Our target is human nucleolar MIF4G domain-containing protein 1, or NOM1. The site is a largely helical surface with adjoining loops, where hydrophobic side chains lie among charged ones.

The target sequence is: KKHVKGLLNRLSEPNMASISGQLEELYMAHSRKDMNDTLTSALMGACVTASAMPSRLMMEHVLLVSILHHTVGIEVGAHFLEAVVRKFDAIYKYGSEGKECDNLFTVIAHLYNFHVVQSLLIFDILKKLIGTFTEKDIELILLMLKNVGFSLRKDDALSLKELITEAQTKASGAGSEFQDQTRIRFMLETMLALKNND

We start from this antibody Fv: VH: QVQLVQSGAEVKKPGSSVKVSCKASGYTFDSYAMHWVRQAPGQGLEWIGRIIPIFDTANYNQKFKGRATITADKSTSTAYMELSSLRSEDTAVYYCARDRLYSGSYFDYWGQGTLVTVSS VL: QIQLTQSPSSLSASVGDRVTITCSASSSVHYMYWYQQKPGKAPKAWIYYASSLESGVPSRFSGSGSGTDYTLTISSLQPEDFATYYCQQYHRYPLTFGGGTKVEIK

Predicted complex (target, then binder):
Amino acid sequence: KKHVKGLLNRLSEPNMASISGQLEELYMAHSRKDMNDTLTSALMGACVTASAMPSRLMMEHVLLVSILHHTVGIEVGAHFLEAVVRKFDAIYKYGSEGKECDNLFTVIAHLYNFHVVQSLLIFDILKKLIGTFTEKDIELILLMLKNVGFSLRKDDALSLKELITEAQTKASGAGSEFQDQTRIRFMLETMLALKNND
Amino acid sequence: QVQLVQSGAEVKKPGSSVKVSCKASGYTFDSYAMHWVRQAPGQGLEWIGRIIPIFDTANYNQKFKGRATITADKSTSTAYMELSSLRSEDTAVYYCARDRLYSGSYFDYWGQGTLVTVSS
Amino acid sequence: QIQLTQSPSSLSASVGDRVTITCSASSSVHYMYWYQQKPGKAPKAWIYYASSLESGVPSRFSGSGSGTDYTLTISSLQPEDFATYYCQQYHRYPLTFGGGTKVEIK
């Protein structure tokens, strides 16, 4: 456990191959369950904090998950994703302090960009946020589109079109709940720009 | 050990409904998507839809939208698929299957199947 | 929706033969998945990410392909390999399967 945390604390792009190789050796020496529990716990502690995490550092941690997912086994990514989604649901329902929700959402975006998860999960999350359509939801939608919007269009332009239609319908019905319609308009403009490759 | 145990075979009349259950054990039920797939006698596999229990959201093959309802009971770790307005061509084995990467991979564990026969 | 066409729909082969099954998608997909199904049984996960073998799958199986064209190959067919093989895409809803390829003893 302490060894895994030590490796993660030193992680960077130049030493990625060395760190991943050492973790692969640990996977061979210990049970898969113990390693997945330990690695997931350490990664969650590093990436999902109340403080903003430097974007590059977070991306490097998620890239490590992707490497191990493809070299050690698909259950590495599955175990980590389960923890991420459960934490997101808890934070979304009950609130969080600081940047936890934003950090977690960015982790999900990187998991998609590094091919651990597919666009279908991203669309499911975005549809949920559009359905509830609060001011926080609008900001989370914008955060996700900033990180993965072009990738979503390349992967499934039809689903993106359907998402935009749902957002437009919801926006036309949302007048009295919002004090400032500017963020809703910006969201719709951002979505239309992604659809049109602008 | 991951197990998906489905309810028993059913014989139904045209126009009625059937509700098939899938009880999961050996993993955290509400954190994985559950899919429903059917196979008519001598035929291939057809995806019906899926539910993500933690989000309580379902997605359906448009062919079945309006007739299929997929739900989950997190307290019993059981997913359900109900198909209404049954026709003879709905005769099939109905499988539940767990999504390996939650909502973006493929099906690593399958239930044993539930034969639904629709006949007069 | 993405249609998957498997070929052949059935084949007869002898133990030791090399067997190749194809799966063609109506539009490009990122990943292809394969399942093995024996009579009276649920399908089993077999190949994921087009070419990665599920745990317990013998090394005589291999998968390849990208874009629209994918293959499953058995280098030296064994008695336990007689089954129906299905390809599946998880690129877009609705999820779709190929029509299946039944591999039988000659």
């Amino acid at each position: 456990k302490k060894h895994v945390k030590g490796l993660l604390n030193r992680l960077s792009e130049p030493n990625m191959a060395s760190i991943s190789g050492q973790l692969e050796e640990l996977y061979m020496a210990h049970s898969r369950k113990d390693m997945n529990d330990t690695l997931t716990s350490a990664l969650m502690g590093a990436c999902v904090t109340a403080s903003a995490m430097p974007s590059r550092l977070m991306m490097e941690h998620v890239l490590l998950v992707s490497i191990l997912h493809h070299t050690v086994g698909i259950e590495v990514g599955a175990h980590f994703l389960e923890a991420v989604v459960r934490k997101f649901d808890a934070i979304y329902k009950y609130g969080s302090e600081g940047k936890e929700c934003d950090n977690l959402f960015t982790v999900i975006a990187h998991l998609y960009n590094f091919h651990v998860v597919q666009s279908l999960l991203i669309f499911d999350i975005l549809k949920k946020l559009i359905g509830t359509f609060t001011e926080k939801d609008i900001e989370l939608i914008l955060l996700m589109l900033k990180n993965v919007g072009f990738s979503l269009r390349k992967d499934d332009a039809l689903s993106l079109k359907e998402l935009i239609t749902e957002a437009q319908t919801k926006a036309s019905g949302a007048g009295s709940e919002f004090q400032d319609q500017t963020r809703i308009r910006f969201m719709l403009e951002t979505m239309l720009a992604l659809k049109n490759n602008d | 050990q991951v197990q998906l145990v489905q309810s028993g075979a059913e014989v139904k009349k045209p126009g009625s409904s059937v509700k098939v259950s899938c009880k999961a054990s050996g993993y955290t039920f509400d954190s994985y998507a559950m899919h429903w797939v059917r196979q008519a006698p001598g035929q291939g596999l057809e995806w019906i839809g899926r539910i993500i229990p933690i989000f309580d959201t379902a997605n359906y093959n448009q062919k079945f939208k309006g007739r299929a309802t997929i739900t989950a009971d997190k307290s019993t770790s059981t997913a359900y698929m109900e198909l209404s307005s049954l026709r003879s061509e709905d005769t099939a084995v109905y499988y539940c299957a767990r999504d390996r990467l939650y909502s973006g991979s493929y099906f690593d564990y399958w239930g044993q199947g539930t034969l639904v026969t629709v006949s007069s | 929706q993405i249609q998957l066409t498997q070929s052949p729909s059935s084949l007869s082969a002898s133990v030791g033969d090399r067997v190749t099954i194809t799966c063609s998608a109506s539009s490009s997909v990122h990943y292809m998945y394969w399942y093995q199904q024996k009579p009276g049984k649920a399908p089993k996960a077999w190949i994921y990410y087009a070419s990665s073998l599920e745990s317990g799958v013998p090394s005589r199986f291999s998968g390849s392909g990208s874009g629209t064209d994918y293959t499953l190959t058995i280098s030296s067919l064994q008695p336990e390999d007689f089954a129906t093989y299905y390809c599946q895409q998880y690129h877009r809803y609705p999820l779709t399967f190929g029509g299946g390829t039944k591999v039988e003893i000659k």

Every structure here is a model, and every verdict on binding comes from calculation, with no experiment behind it. Numbering runs sequentially along each chain. Antibody residues are marked heavy or light, and all others belong to NOM1.

At the outset, CDR-H1 meets E82 and R86, heavy R50 and heavy R100 form salt bridges with D124 and E75 respectively, and CDR-L3 covers L120. Each round is compared with the best design so far, the parent.

We begin in CDR-H3 with heavy L101I, and predicted affinity rises. Leucine grazes A78 and L81, while isoleucine grazes L121. Elsewhere, heavy F55 gains contact with L121 and heavy N59 hydrogen-bonds to D124, so the altered branching may work by reseating other residues. This becomes the parent.

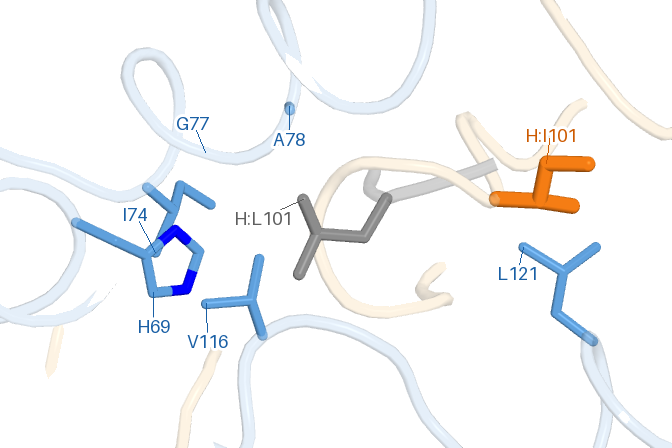
Heavy L101I is shown near A78 and L121, with the old side chain gray, the new one orange and target residues blue. In every panel, a dashed line is a polar contact in that particular model; a bond that most other predictions lack is treated as absent in the text.

Next, heavy D30E/I101L is predicted to impair binding. The longer glutamate in CDR-H1 makes a salt bridge with R86, but heavy I52 and heavy N59 lose interactions with D124. Since the leucine returns too, we cannot blame the glutamate alone.

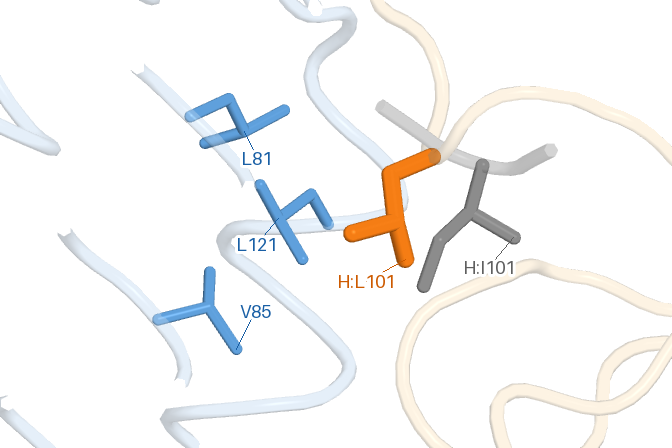
Heavy I101L appears beside L81, V85 and L121.

Pair heavy I101L with light L95Y, in CDR-L3, and predicted affinity falls sharply. The tyrosine presses against L120 and the leucine against H69, I74 and A78, while heavy Y102 leaves A78 and E82. The new contacts may come at the price of a displaced CDR-H3.

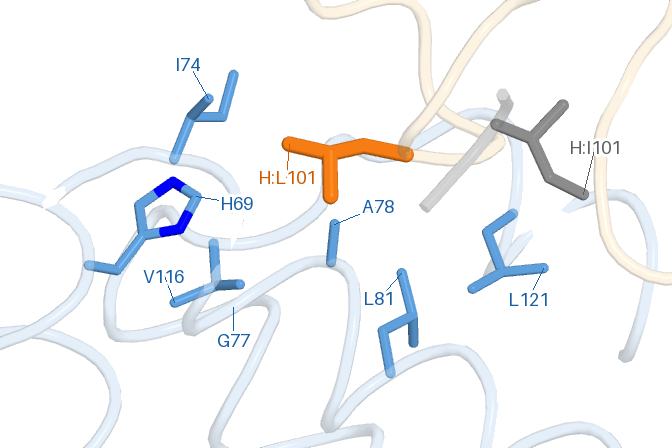
Heavy I101L is drawn with neighbors including H69, I74 and A78.

Round four, heavy I101L with light H91S, is disfavored by the calculation. The leucine meets L81, but the small serine in CDR-L3 gives up a faint contact with D155, and light Y33 loses its hydrogen bond to Q118. Either mutation could be responsible.

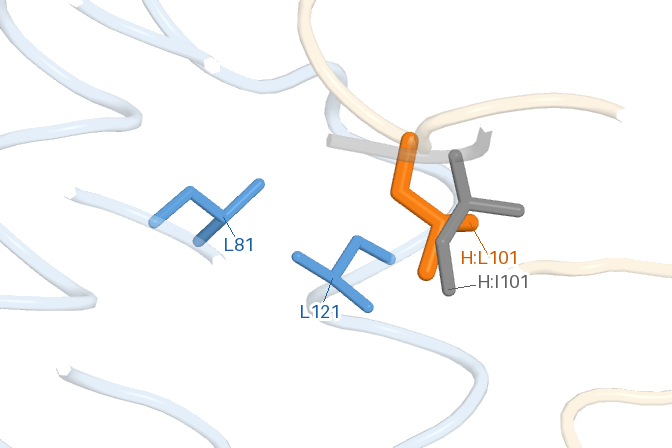
Heavy I101L is seen with L81 and L121.

Now take heavy Y106A, in CDR-H3, which is predicted to be advantageous. The tyrosine only skims I74, and alanine makes no lasting contact. Light Y93 settles against D124, so removing the ring may help indirectly, though the contacts offer no clear explanation. The parent now carries heavy L101I/Y106A.

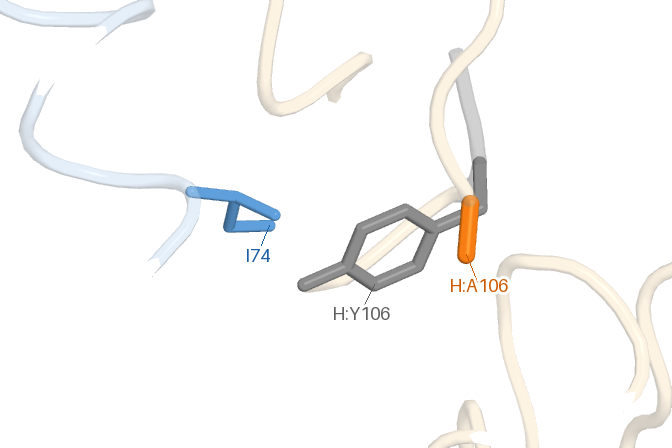
Heavy Y106A is shown next to I74.

With heavy I101L/G104H/A106Y, predicted affinity is much lower. Where glycine brushes Q118, histidine lies against H115 and hydrogen-bonds to its backbone. Yet heavy N59 and light Y93 lose their hydrogen bonds to D124. Both earlier gains are also undone, which obscures the histidine's own effect.

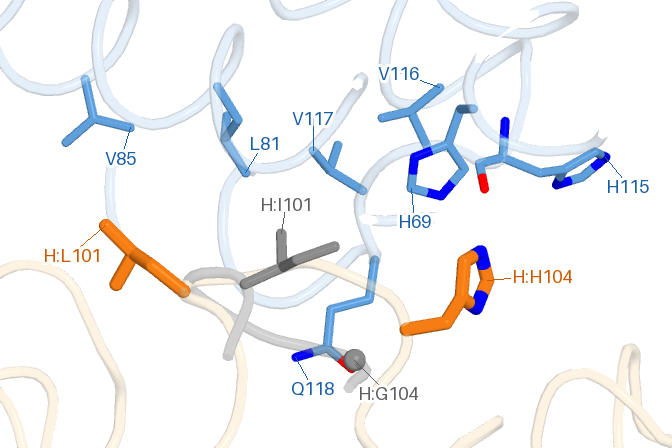
Heavy I101L/G104H appears with L81, V85 and H115 through Q118.

Round seven combines heavy I101L/A106Y with light Y49A and is predicted to be damaging. Trimming this CDR-L2 tyrosine removes a hydrogen bond to H69 and packing against H69, H70 and I74, while heavy 101 leaves A78. The heavy reversions again prevent us from isolating a cause.

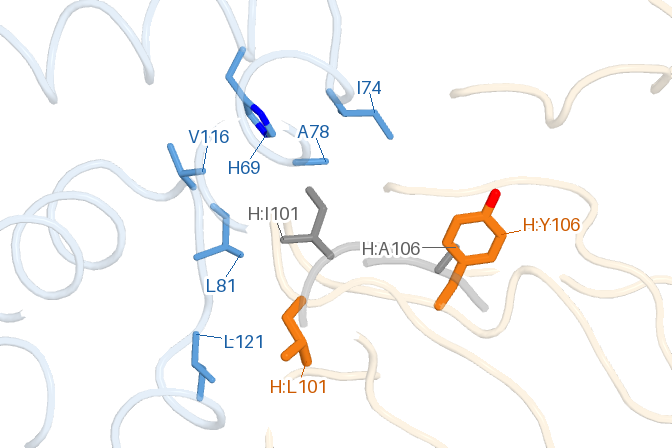
Heavy I101L/A106Y is drawn near I74, A78, L81 and L121.

Heavy T57I/A106P is predicted to be tolerated, with essentially no change. In CDR-H2, isoleucine keeps threonine's contact with D124 and adds K128, while proline, like alanine, stays clear of the target. We keep the parent.

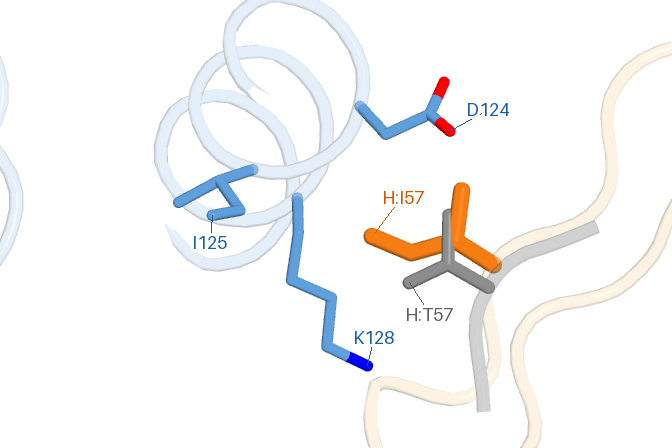
Heavy T57I is seen beside D124, I125 and K128.

Round nine joins heavy I101L/S103A with light H30N/Y49A and is predicted to improve binding. Heavy S103 only grazes Q118, whereas the alanine nestles against V117 and Q118 and makes a backbone-to-backbone hydrogen bond with V116. Heavy 101 trades A78 for faint contacts with L81 and V117. Light 30, in CDR-L1, releases D155, and light 49 releases H69, H70 and I74. Perhaps a less engaged light chain lets CDR-H3 settle along the target loop, but the credit belongs to the set. This is our new parent.

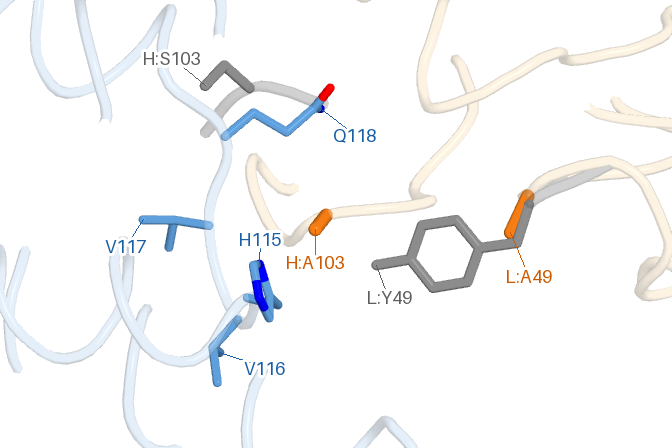
Heavy S103A and light Y49A are shown with H115 through Q118, the old binder laid onto the new pose.

After heavy Y27G/A106Y, predicted affinity is about the same. Neither position, in CDR-H1 and CDR-H3 respectively, holds a steady target contact before or after. The earlier benefit of alanine at heavy 106 may therefore depend on its surroundings. The parent stands.

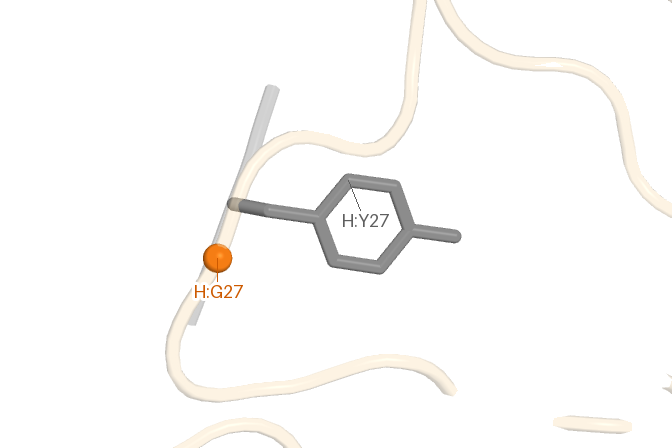
Heavy Y27G appears with no target residue close enough to draw.

Heavy T57V/A103S/A106Y is slightly disfavored by the calculation. Valine reaches D124, K127 and K128, where threonine just brushes K128. Serine keeps the backbone bond to V116 and adds a hydrogen bond to the H115 backbone, but no longer rests against Q118. Heavy F55 also leaves L121, and framework residue heavy K74 loses its salt bridge with D89, which may offset the gains.

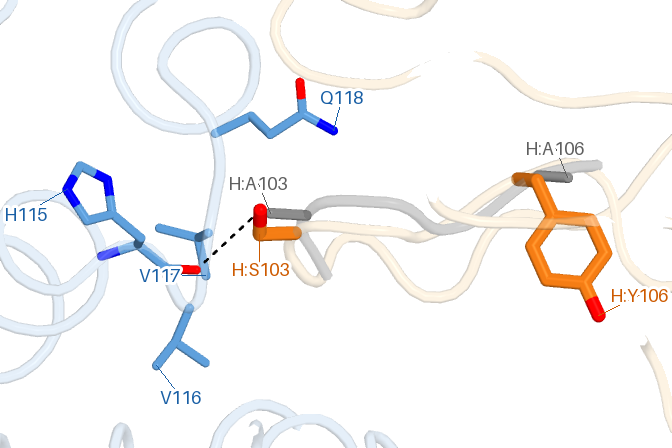
Heavy A103S/A106Y is drawn alongside H115 through Q118.

For heavy T57I/A103S/A106Y, predicted affinity is lower. Isoleucine contacts D124 and K128, serine again bonds to H115 and V116, and tyrosine hydrogen-bonds to Q118, yet the same L121 and D89 interactions disappear. Only heavy 57 differs from the previous round, suggesting that the smaller valine fits this background somewhat better.

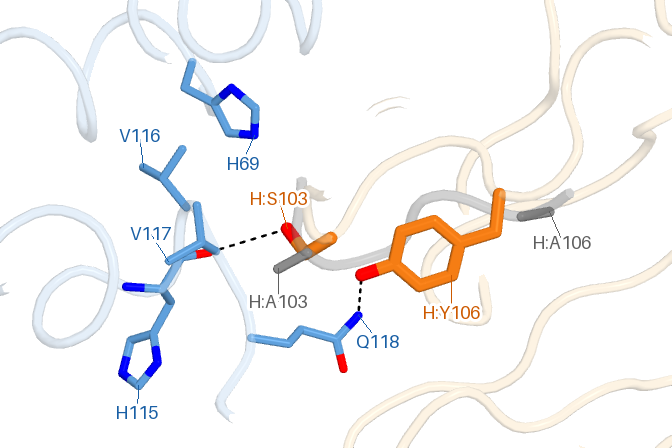
Heavy A103S/A106Y is seen with H69 and H115 through Q118.

Combine heavy A103S with light N30H/A49Y, and predicted affinity falls. The restored histidine skims D155 and the tyrosine meets H70. Serine retains the V116 backbone bond, so that bond alone cannot explain the parent's advantage. Lost, however, are the contact of heavy 103 with Q118, the hydrogen bond from heavy N59 to D124 and the salt bridge from heavy K74 to D89.

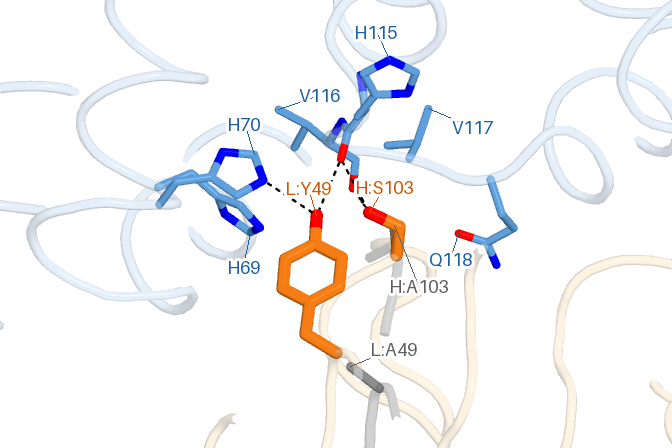
Heavy A103S and light A49Y appear with H69, H70 and H115 through Q118.

In CDR-H2, heavy I54R/N59S is predicted to impair binding. Arginine keeps V85 and forms a salt bridge with D89, but gives up isoleucine's contact with R86. Serine preserves the hydrogen bond to D124. A positive charge near R86 may be unwelcome, or the shorter serine may serve D124 less well.

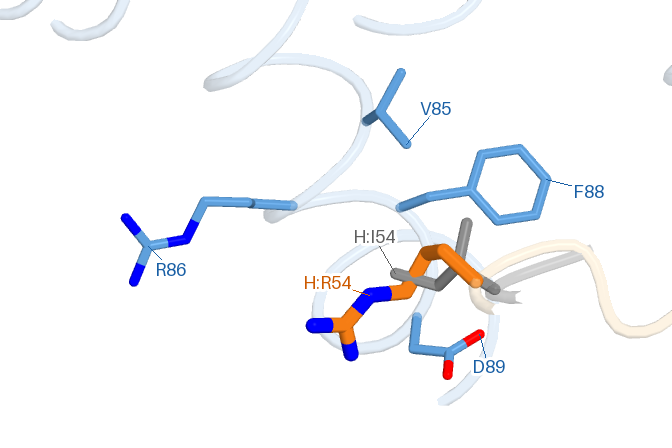
Heavy I54R is shown among V85, R86, F88 and D89.

The best design overall comes from round nine, with a confidently modelled interface and predicted affinity far higher than at the start. It carries heavy S103A/Y106A and light H30N/Y49A, with heavy 101 back at leucine.

Its sequence is: VH: QVQLVQSGAEVKKPGSSVKVSCKASGYTFDSYAMHWVRQAPGQGLEWIGRIIPIFDTANYNQKFKGRATITADKSTSTAYMELSSLRSEDTAVYYCARDRLYAGSAFDYWGQGTLVTVSS VL: QIQLTQSPSSLSASVGDRVTITCSASSSVNYMYWYQQKPGKAPKAWIYAASSLESGVPSRFSGSGSGTDYTLTISSLQPEDFATYYCQQYHRYPLTFGGGTKVEIK

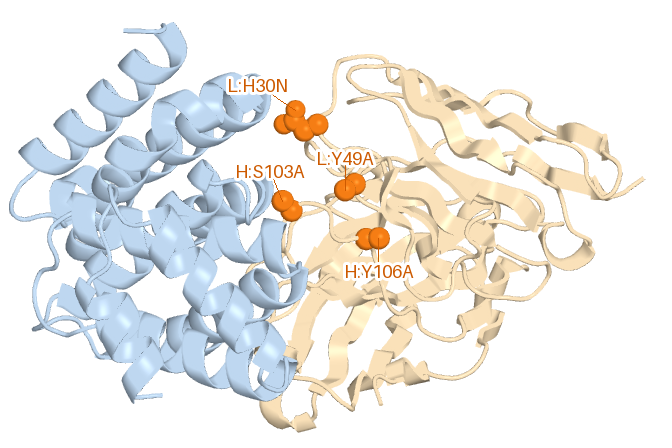
The whole final complex has the target in pale blue, the binder in pale orange and the side chains that differ from the start as orange spheres.

So what does NOM1 want from a binder? The predictions favor hydrophobic side chains over its helices: heavy I54 on V85, heavy F55 on F88, L121 and I125, heavy Y102 on I74 and A78, and light Y90 and light Y93 on L120. Around these, they favor positive or hydrogen-bonding partners for the acids. Heavy R50, heavy N59 and light Y93 serve D124, heavy R100 serves E75, heavy K74 serves D89, and heavy T28 and heavy Y32 serve E82.

They also favor alanine at heavy 103, close against V116 through Q118, in combination with smaller residues at light 30 and light 49. Alanine at heavy 106 is advantageous in at least one background. What they suggest avoiding is added bulk or charge that wins a local contact while loosening others, particularly around D124 and D89. On this surface, an extra hydrogen bond or salt bridge is no guarantee of higher predicted affinity.